# Designing a nanobody against a bacterial ferredoxin

The target is the ferredoxin subunit of a bacterial non-heme iron oxygenase, and the binder is a 124-residue nanobody.

Target sequence: MPSKIELCNASDVEAGAVLKVEKADLTLAVFNLDGEFFVTDDHCTHGPGSLSEGFVEGDVIECNFHGGQFNIRTGVVVAPPCMVPIKTYPTVVEGGKVFIEV

Starting nanobody: QVQLVESGGGLVQAGGSLRLSCAASRRTDSIKPTAWFRQAPGKEREFVAKIKSLSGETTYGDSVKGRFTISRDKGKNTVYLQMDSLKPEDTAVYYCAALELRLVGGLELYRTYWGQGTQVTVSS

Modelled complex:
């Protein structure tokens, strides 16, 4: 059975909001994009920044350190100074709860 | 209903200055503007400047460092962007932003609020 980690209730994350979750030695950003849930690492790949503490516009998250931007759905770099994609996690919503597969 | 409202945009010649301001439409404890972004036609929204809520530490995008200064009033209800030595490349719609922090089940929930934007046009 693949490892599945419960992160939060889906209702805890309002549309357009980001929840910081610490579980299983991971620090994660949980995004609700119009009812679809996405999960990334919270630590920015460019420096000591946090994605959950950044600004969301559409499907783009700006890291709170030096303004690097990532696509929330794919983790792909959208804007410098970031050069390395942010890790994303396969995400499942079941029974009103958000899970990731690790 | 709380909205962020920008003002101070306009047309200015290269080398000139403008001062933008942004405030919530009514005062709240939780929605305080702290950042500026901009978007030029055909480009992605670009980070310009931010000021940390508690420490007051400022951070700037590389393209504006040394020319732009973010500040705020004592109550942290209004954020400003002083733009000096303006270049045609600074032409964009400027947006302010706020982050609202709420605790949900002991976890930190962040929500972004955007202003509607104010046009800055720098002519050569």
């Amino acid at each position: 059975m693949p490892s599945k980690i419960e992160l939060c209730n889906a209702s805890d994350v309002e549309a357009g909001a980001v929840l910081k979750v610490e579980k299983a030695d991971l620090t994660l950003a949980v995004f609700n994009l119009d009812g679809e849930f996405f999960v990334t690492d919270d630590h920015c790949t460019h420096g000591p920044g946090s994605l959950s503490e950044g600004f969301v516009e559409g499907d783009v998250i700006e890291c709170n350190f030096h303004g690097g931007q990532f696509n929330i759905r794919t983790g792909v770099v959208v804007a410098p100074p970031c050069m390395v994609p942010i890790k994303t996690y396969p995400t499942v919503v079941e029974g009103g709860k958000v899970f990731i597969e690790v | 209903q709380v909205q962020l409202v920008e003002s101070g945009g306009g047309l200015v010649q290269a080398g000139g200055s403008l001062r933008l301001s942004c405030a919530a439409s009514r005062r709240t404890d939780s929605i305080k503007p702290t950042a500026w972004f901009r978007q030029a036609p055909g480009k992605e929204r670009e980070f310009v400047a931010k000021i940390k809520s508690l420490s007051g530490e400022t951070t700037y995008g590389d393209s504006v460092k040394g020319r732009f200064t973010i500040s705020r009033d004592k109550g942290k209800n209004t954020v400003y962007l002083q733009m000096d030595s303006l270049k045609p490349e600074d032409t964009a719609v400027y947006y302010c932003a706020a982050l609202e922090l709420r605790l949900v089940g002991g976890l930190e929930l962040y929500r972004t609020y955007w202003g509607q934007g104010t046009q800055v046009t720098v002519s050569s």

The site on the target is largely acidic and centers on two stretches, D12 to V21 and S52 to E57, with E62, N64 and Q69 also taking part. Numbering is sequential along each chain, with no antibody scheme, and every substitution is in the binder. All structures and effects on binding are computed predictions, not measurements.

## Trial 1

Problem: The G105R variant is predicted to bind better than the starting design. Agree or disagree?

Solution: Agree, it is predicted to bind better. G105 in CDR3 has no lasting contact, whereas arginine forms a salt bridge with target D12. Giving this acid a polar partner probably helps. G105R is carried forward.

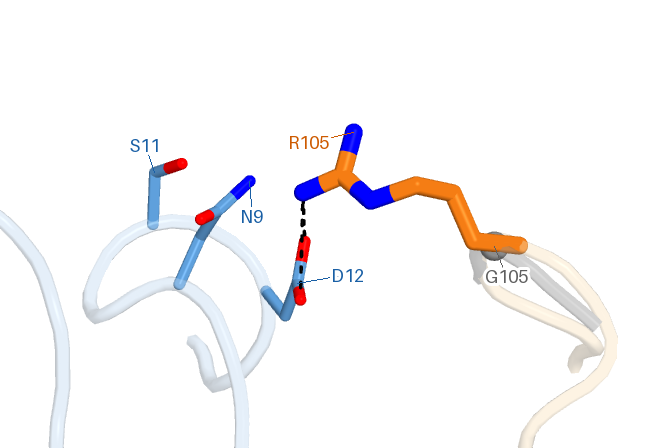
G105R near target N9, S11 and D12, with the old side chain gray, the new one orange and target residues blue. Only one of the repeated predictions is pictured each time, with dashes for its possible hydrogen bonds; the discussion ignores those that don't recur across predictions.

## Trial 2

Problem: In which direction do R102Y and L107E together push predicted binding?

Solution: Sharply downward. In CDR3, R102 pairs with target E14 and L107 rests against target L19. The variant has no reliable placement, so its contacts are unknown. Removing a positive charge and adding a negative one plausibly suits this acidic surface poorly.

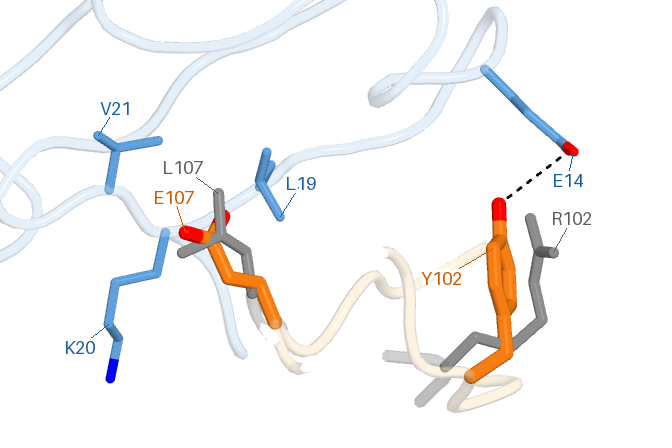
R102Y and L107E with target E14, L19, K20 and V21.

## Trial 3

Problem: With P33T and Y110F, is the binder predicted to become less sticky toward the target?

Solution: No, stickier. T33 in CDR1 reaches target F55, which proline does not steadily touch. F110 in CDR3 keeps tyrosine's backbone hydrogen bond with target V18 and its packing against S52 and E53, so the hydroxyl seems dispensable. Neither substitution can be credited alone. Both join G105R in the best design so far.

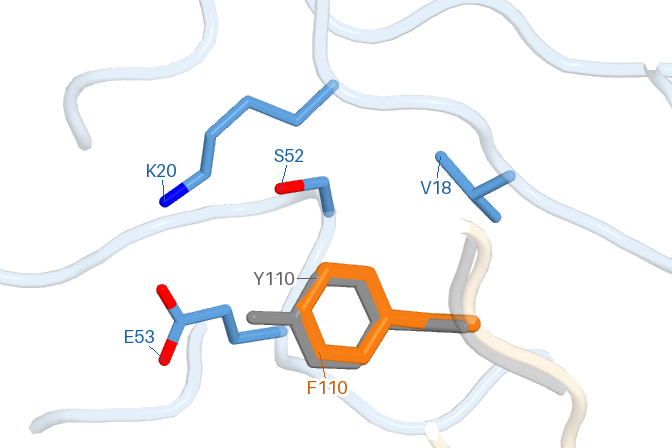
Y110F with target V18, K20, S52 and E53.

## Trial 4

Problem: Do S30N and R111K make this a weaker binder in the prediction?

Solution: No, predicted binding is about unchanged. Position 30 in CDR1 has no regular contact either way. In CDR3, K111 preserves arginine's salt bridge with target E14, so either positive side chain appears to serve. Like any tie, the variant is set aside.

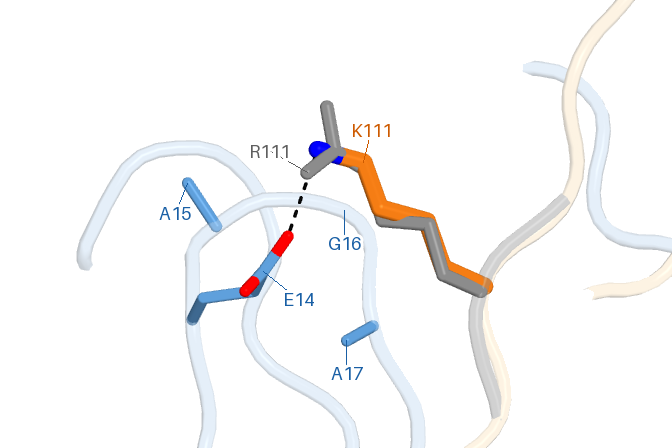
R111K beside target E14 to A17.

## Trial 5

Problem: Assuming the variant with L54R and L101M were built, would it be expected to outbind the best design so far?

Solution: Probably not; they would be about even. Neither position 54 in CDR2 nor 101 in CDR3 engages the target, before or after. An extra positive charge seems to offer little without a partner in reach.

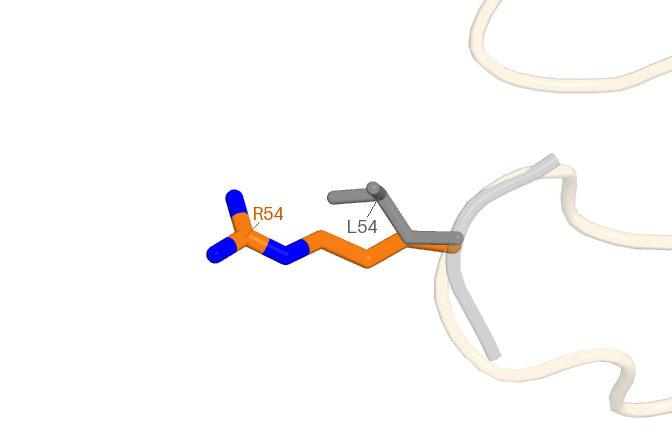
L54R, with no target residue close enough to draw.

## Trial 6

Problem: The variant with K52E and E57A is predicted to bind better than the best design so far. Agree or disagree?

Solution: Disagree; it is about equal. These two binder positions in CDR2 make no sustained target contact in either form, which probably explains why even a charge reversal is tolerated.

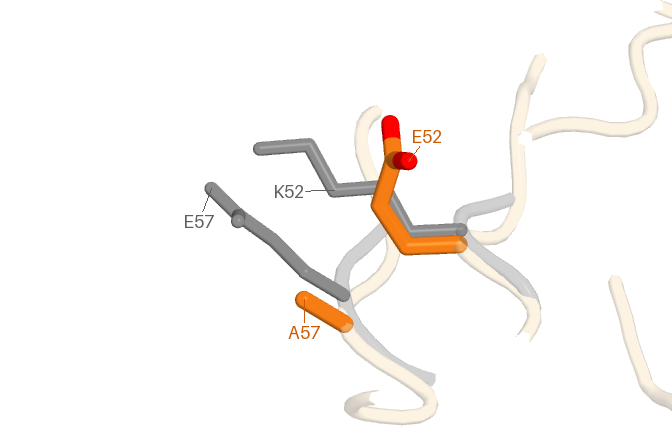
K52E and E57A, with no target residue near enough to show.

## Trial 7

Problem: In which direction does R111K alone push predicted binding?

Solution: Nowhere; it stays about level. Lysine retains the salt bridge with target E14 and also packs against it, while binder L109 loses touch with that residue. This supports the idea that charge matters more here than arginine's particular shape.

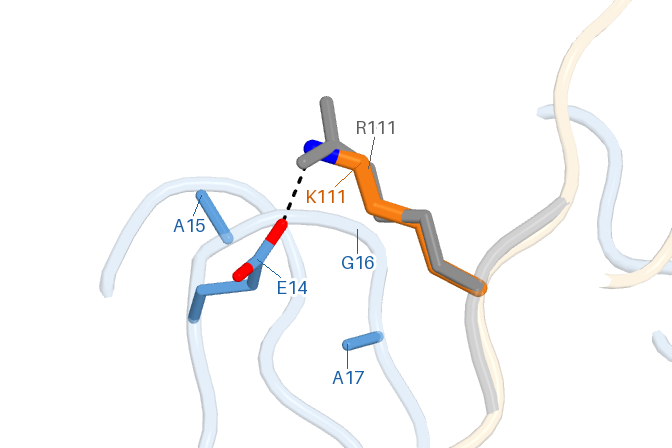
R111K with target E14, A15, G16 and A17.

## Trial 8

Problem: With A35Y and R111H, is the binder predicted to become less sticky?

Solution: Yes, less sticky. H111, shorter and mostly uncharged, touches target A17 but gives up the E14 salt bridge. Y35 in CDR1 contacts target F55 as alanine does, yet binder T33, F37 and R45 each lose a contact, hinting at crowding. Either substitution could be responsible, and neither is kept.

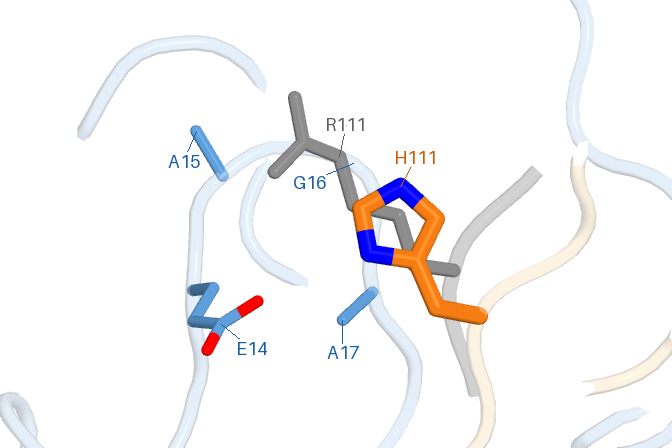
R111H beside target E14 to A17.

## Trial 9

Problem: Does R102Y alone make this a weaker binder in the prediction?

Solution: Yes, weaker. Tyrosine packs against target E14 and hydrogen bonds to it, but cannot replace the salt bridge. Binder E108 also loses its bonds to target K20, suggesting that R102 helps position the loop. The drop is smaller than in trial 2, so L107E probably adds to the loss there.

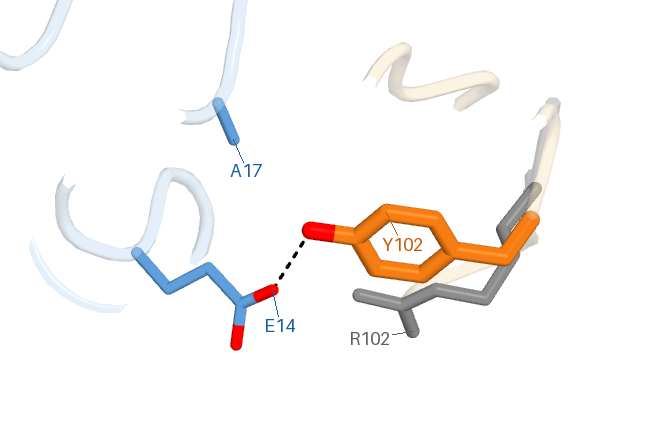
R102Y with target E14 and A17.

## Trial 10

Problem: Assuming the F110V variant were built, would it be expected to beat the best design so far at binding?

Solution: Probably not; it would fall short. The backbone hydrogen bond with target V18 survives, but the packing against S52 and E53 disappears. Valine seems too short to span the two stretches of the site as an aromatic ring does.

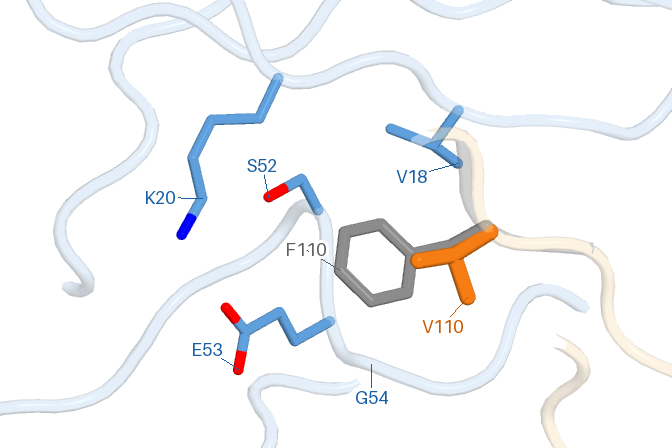
F110V with target V18, K20 and S52 to G54.

## Trial 11

Problem: The T112D variant is predicted to bind better than the best design so far. Agree or disagree?

Solution: Disagree; it is predicted to bind far worse. Like threonine, this CDR3 aspartate touches target F55 and hydrogen bonds to the V56 backbone. Binder W114 shifts its packing from target V56 and E57 to F55. These contacts hardly explain so large a loss, though burying a negative charge beside F55 may be costly.

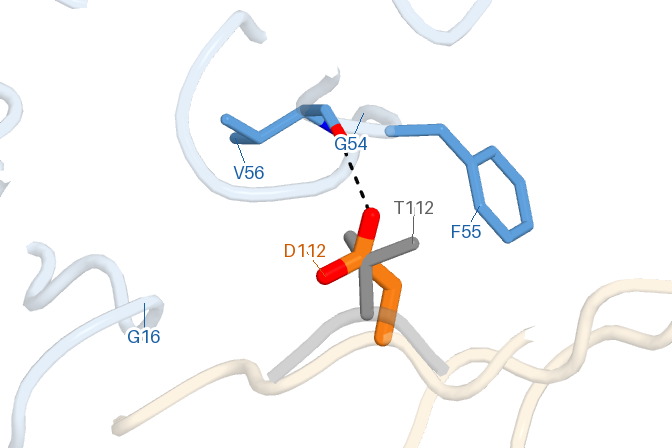
T112D with target G16, G54, F55 and V56.

## Trial 12

Problem: In which direction do L101F and R111K push predicted binding?

Solution: Neither way to speak of. F101, like leucine, finds no steady partner. K111 maintains the salt bridge with target E14 and adds packing against A17 and a hydrogen bond to the A15 backbone, without evident benefit.

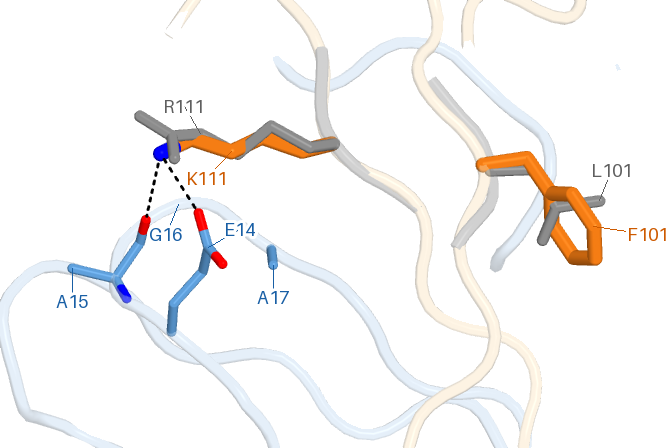
L101F and R111K with target E14 to A17.

## Trial 13

Problem: With R105E and E108V, is the binder predicted to become less sticky?

Solution: Yes, much less. E105 no longer engages target D12, which probably repels it. E108 in CDR3 holds target K20 through a salt bridge and a backbone hydrogen bond, whereas valine only grazes V18 to K20. Two charge pairs vanish together, so their shares of the loss are unknown.

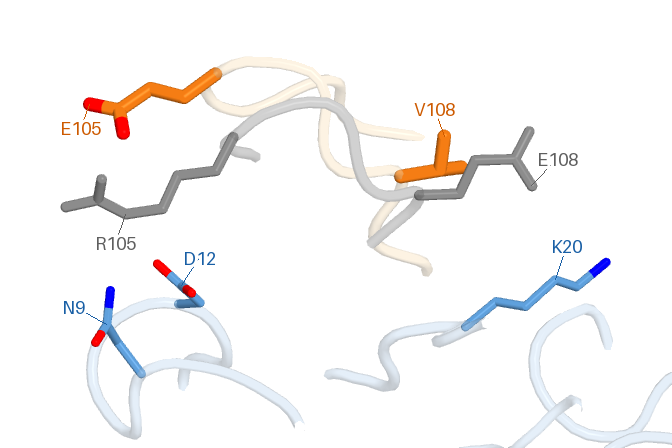
R105E and E108V with target N9, D12 and K20.

## Trial 14

Problem: Do V104K and F110L make this a weaker binder in the prediction?

Solution: Yes, far weaker. In CDR3, K104 trades valine's packing against target D12 for a hydrogen bond to the S11 backbone. L110 keeps target V18 and E53 but loses S52, and binder E108 lets go of target K20. The loop probably fits less well, though neither substitution is isolated.

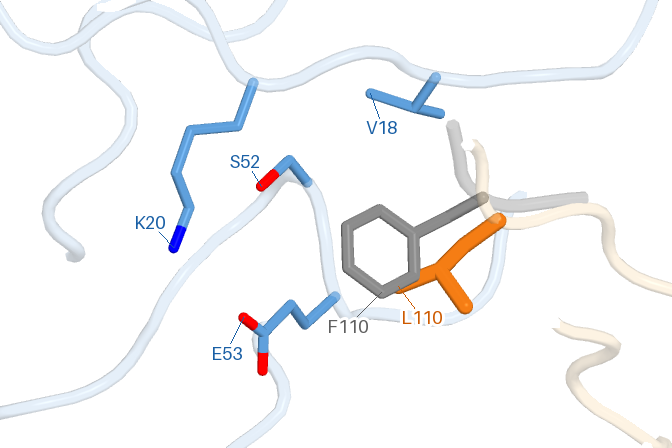
F110L with target V18, K20, S52 and E53.

## Trial 15

Problem: Assuming the A97L variant were built, would it be expected to outbind the best design so far?

Solution: Probably not; it would trail. At the base of CDR3, leucine touches target F55 just as alanine does, but binder T33 loses F55 and binder W114 loses target V56. The extra bulk seems to push neighboring contacts apart.

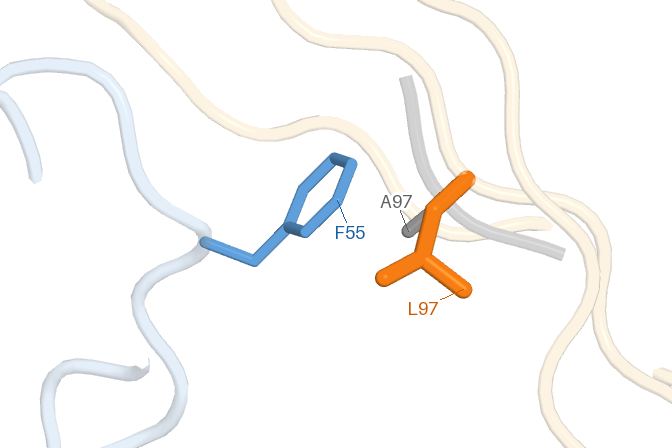
A97L with target F55.

## Trial 16

Problem: The variant with E57A and R105N is predicted to bind better than the best design so far. Agree or disagree?

Solution: Disagree; the two are about equal. Binder position 57 remains out of contact. N105 replaces arginine's salt bridge and packing with a hydrogen bond to target D12, suggesting that a neutral polar partner can suffice here.

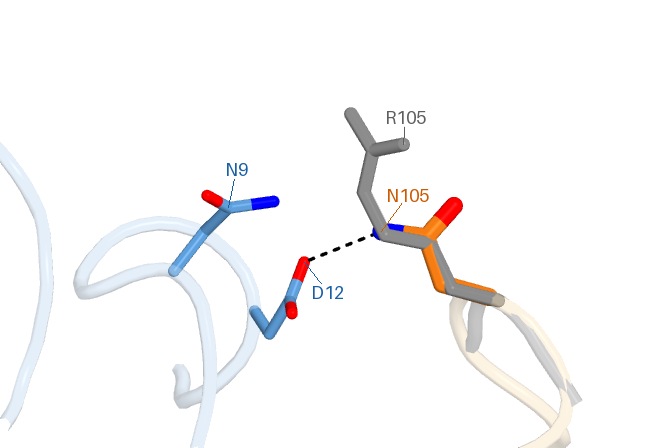
R105N with target N9 and D12.

## Trial 17

Problem: In which direction does L99V push predicted binding?

Solution: Nowhere; it holds roughly steady. The shorter CDR3 side chain loses target E53 but still packs against F55, and binder F110 picks up target K20. Hydrophobic contact with F55 appears to be this position's main job.

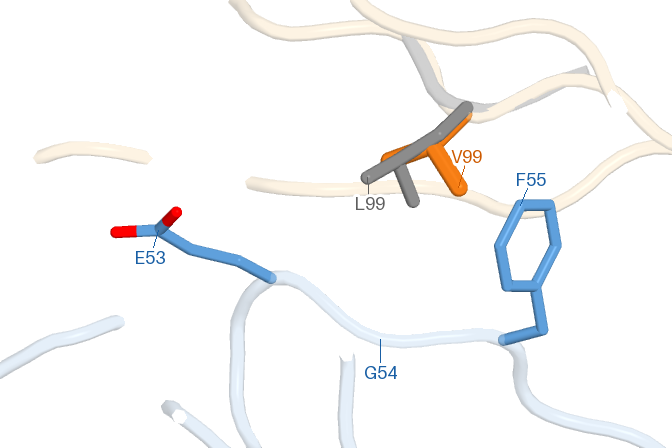
L99V with target E53, G54 and F55.

## Trial 18

Problem: With T33Y and A97W, is the binder predicted to become less sticky?

Solution: Yes, far less. T33 and A97 both lie against target F55, and with two large rings in their place the binder has no dependable pose. Overcrowding is a plausible cause, consistent with A97L, but the pair cannot be separated.

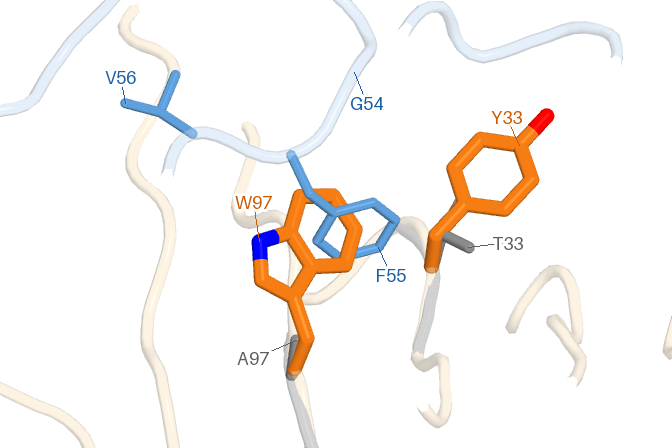
T33Y and A97W, laid onto the earlier design's pose, with target G54, F55 and V56.

## Trial 19

Problem: Do K50T and L109F make this a weaker binder in the prediction?

Solution: Yes, much weaker. In CDR2, T50 loses lysine's hydrogen bond to the target N64 backbone. In CDR3, L109 nestles among target V13, E14, A17 and L19, while phenylalanine shifts toward D12 and loses E14 and A17. Binder V104 and R105 both stop packing against target D12. Poor ring fit, the missing hydrogen bond or both may be responsible.

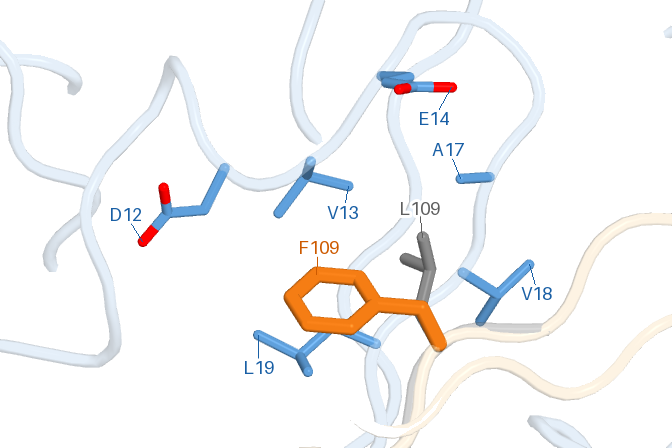
L109F with target D12 to E14 and A17 to L19.

## The best design overall

The best design is the one from trial 3, carrying P33T, G105R and Y110F. It is predicted to bind far better than the start, with a confidently modelled interface.

Final sequence: QVQLVESGGGLVQAGGSLRLSCAASRRTDSIKTTAWFRQAPGKEREFVAKIKSLSGETTYGDSVKGRFTISRDKGKNTVYLQMDSLKPEDTAVYYCAALELRLVRGLELFRTYWGQGTQVTVSS

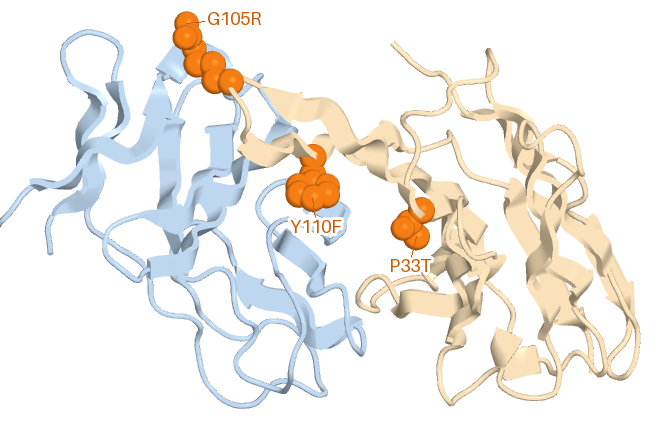
The final complex, with the target pale blue, the binder pale orange and side chains that differ from the start as orange spheres.

## What this target wants

The predictions favor compact, uncharged side chains around target F55: binder T33, A35, A97 and T112, with leucine or valine at 99. Framework F37, R45 and W114 extend this surface toward target V56, E57 and E62, and K50 bonds to the target N64 backbone.

In CDR3, they favor arginine at 102 and arginine or lysine at 111 for target E14, and arginine or asparagine at 105 for target D12. An aromatic ring suits 110, lying against target S52 and E53. V104, L107, L109 and E108, which pairs with target K20, also look worth keeping, though each is changed only alongside another substitution.

The predictions argue against added bulk at 97, a small side chain at 110, aspartate at 112 and loss of the charges facing target E14. Less certainly, they disfavor large rings at 33, 35 and 109 and acids at 105 and 107. The substitutions tried at binder positions 30, 52, 54, 57 and 101, all out of steady contact, bring no predicted gain.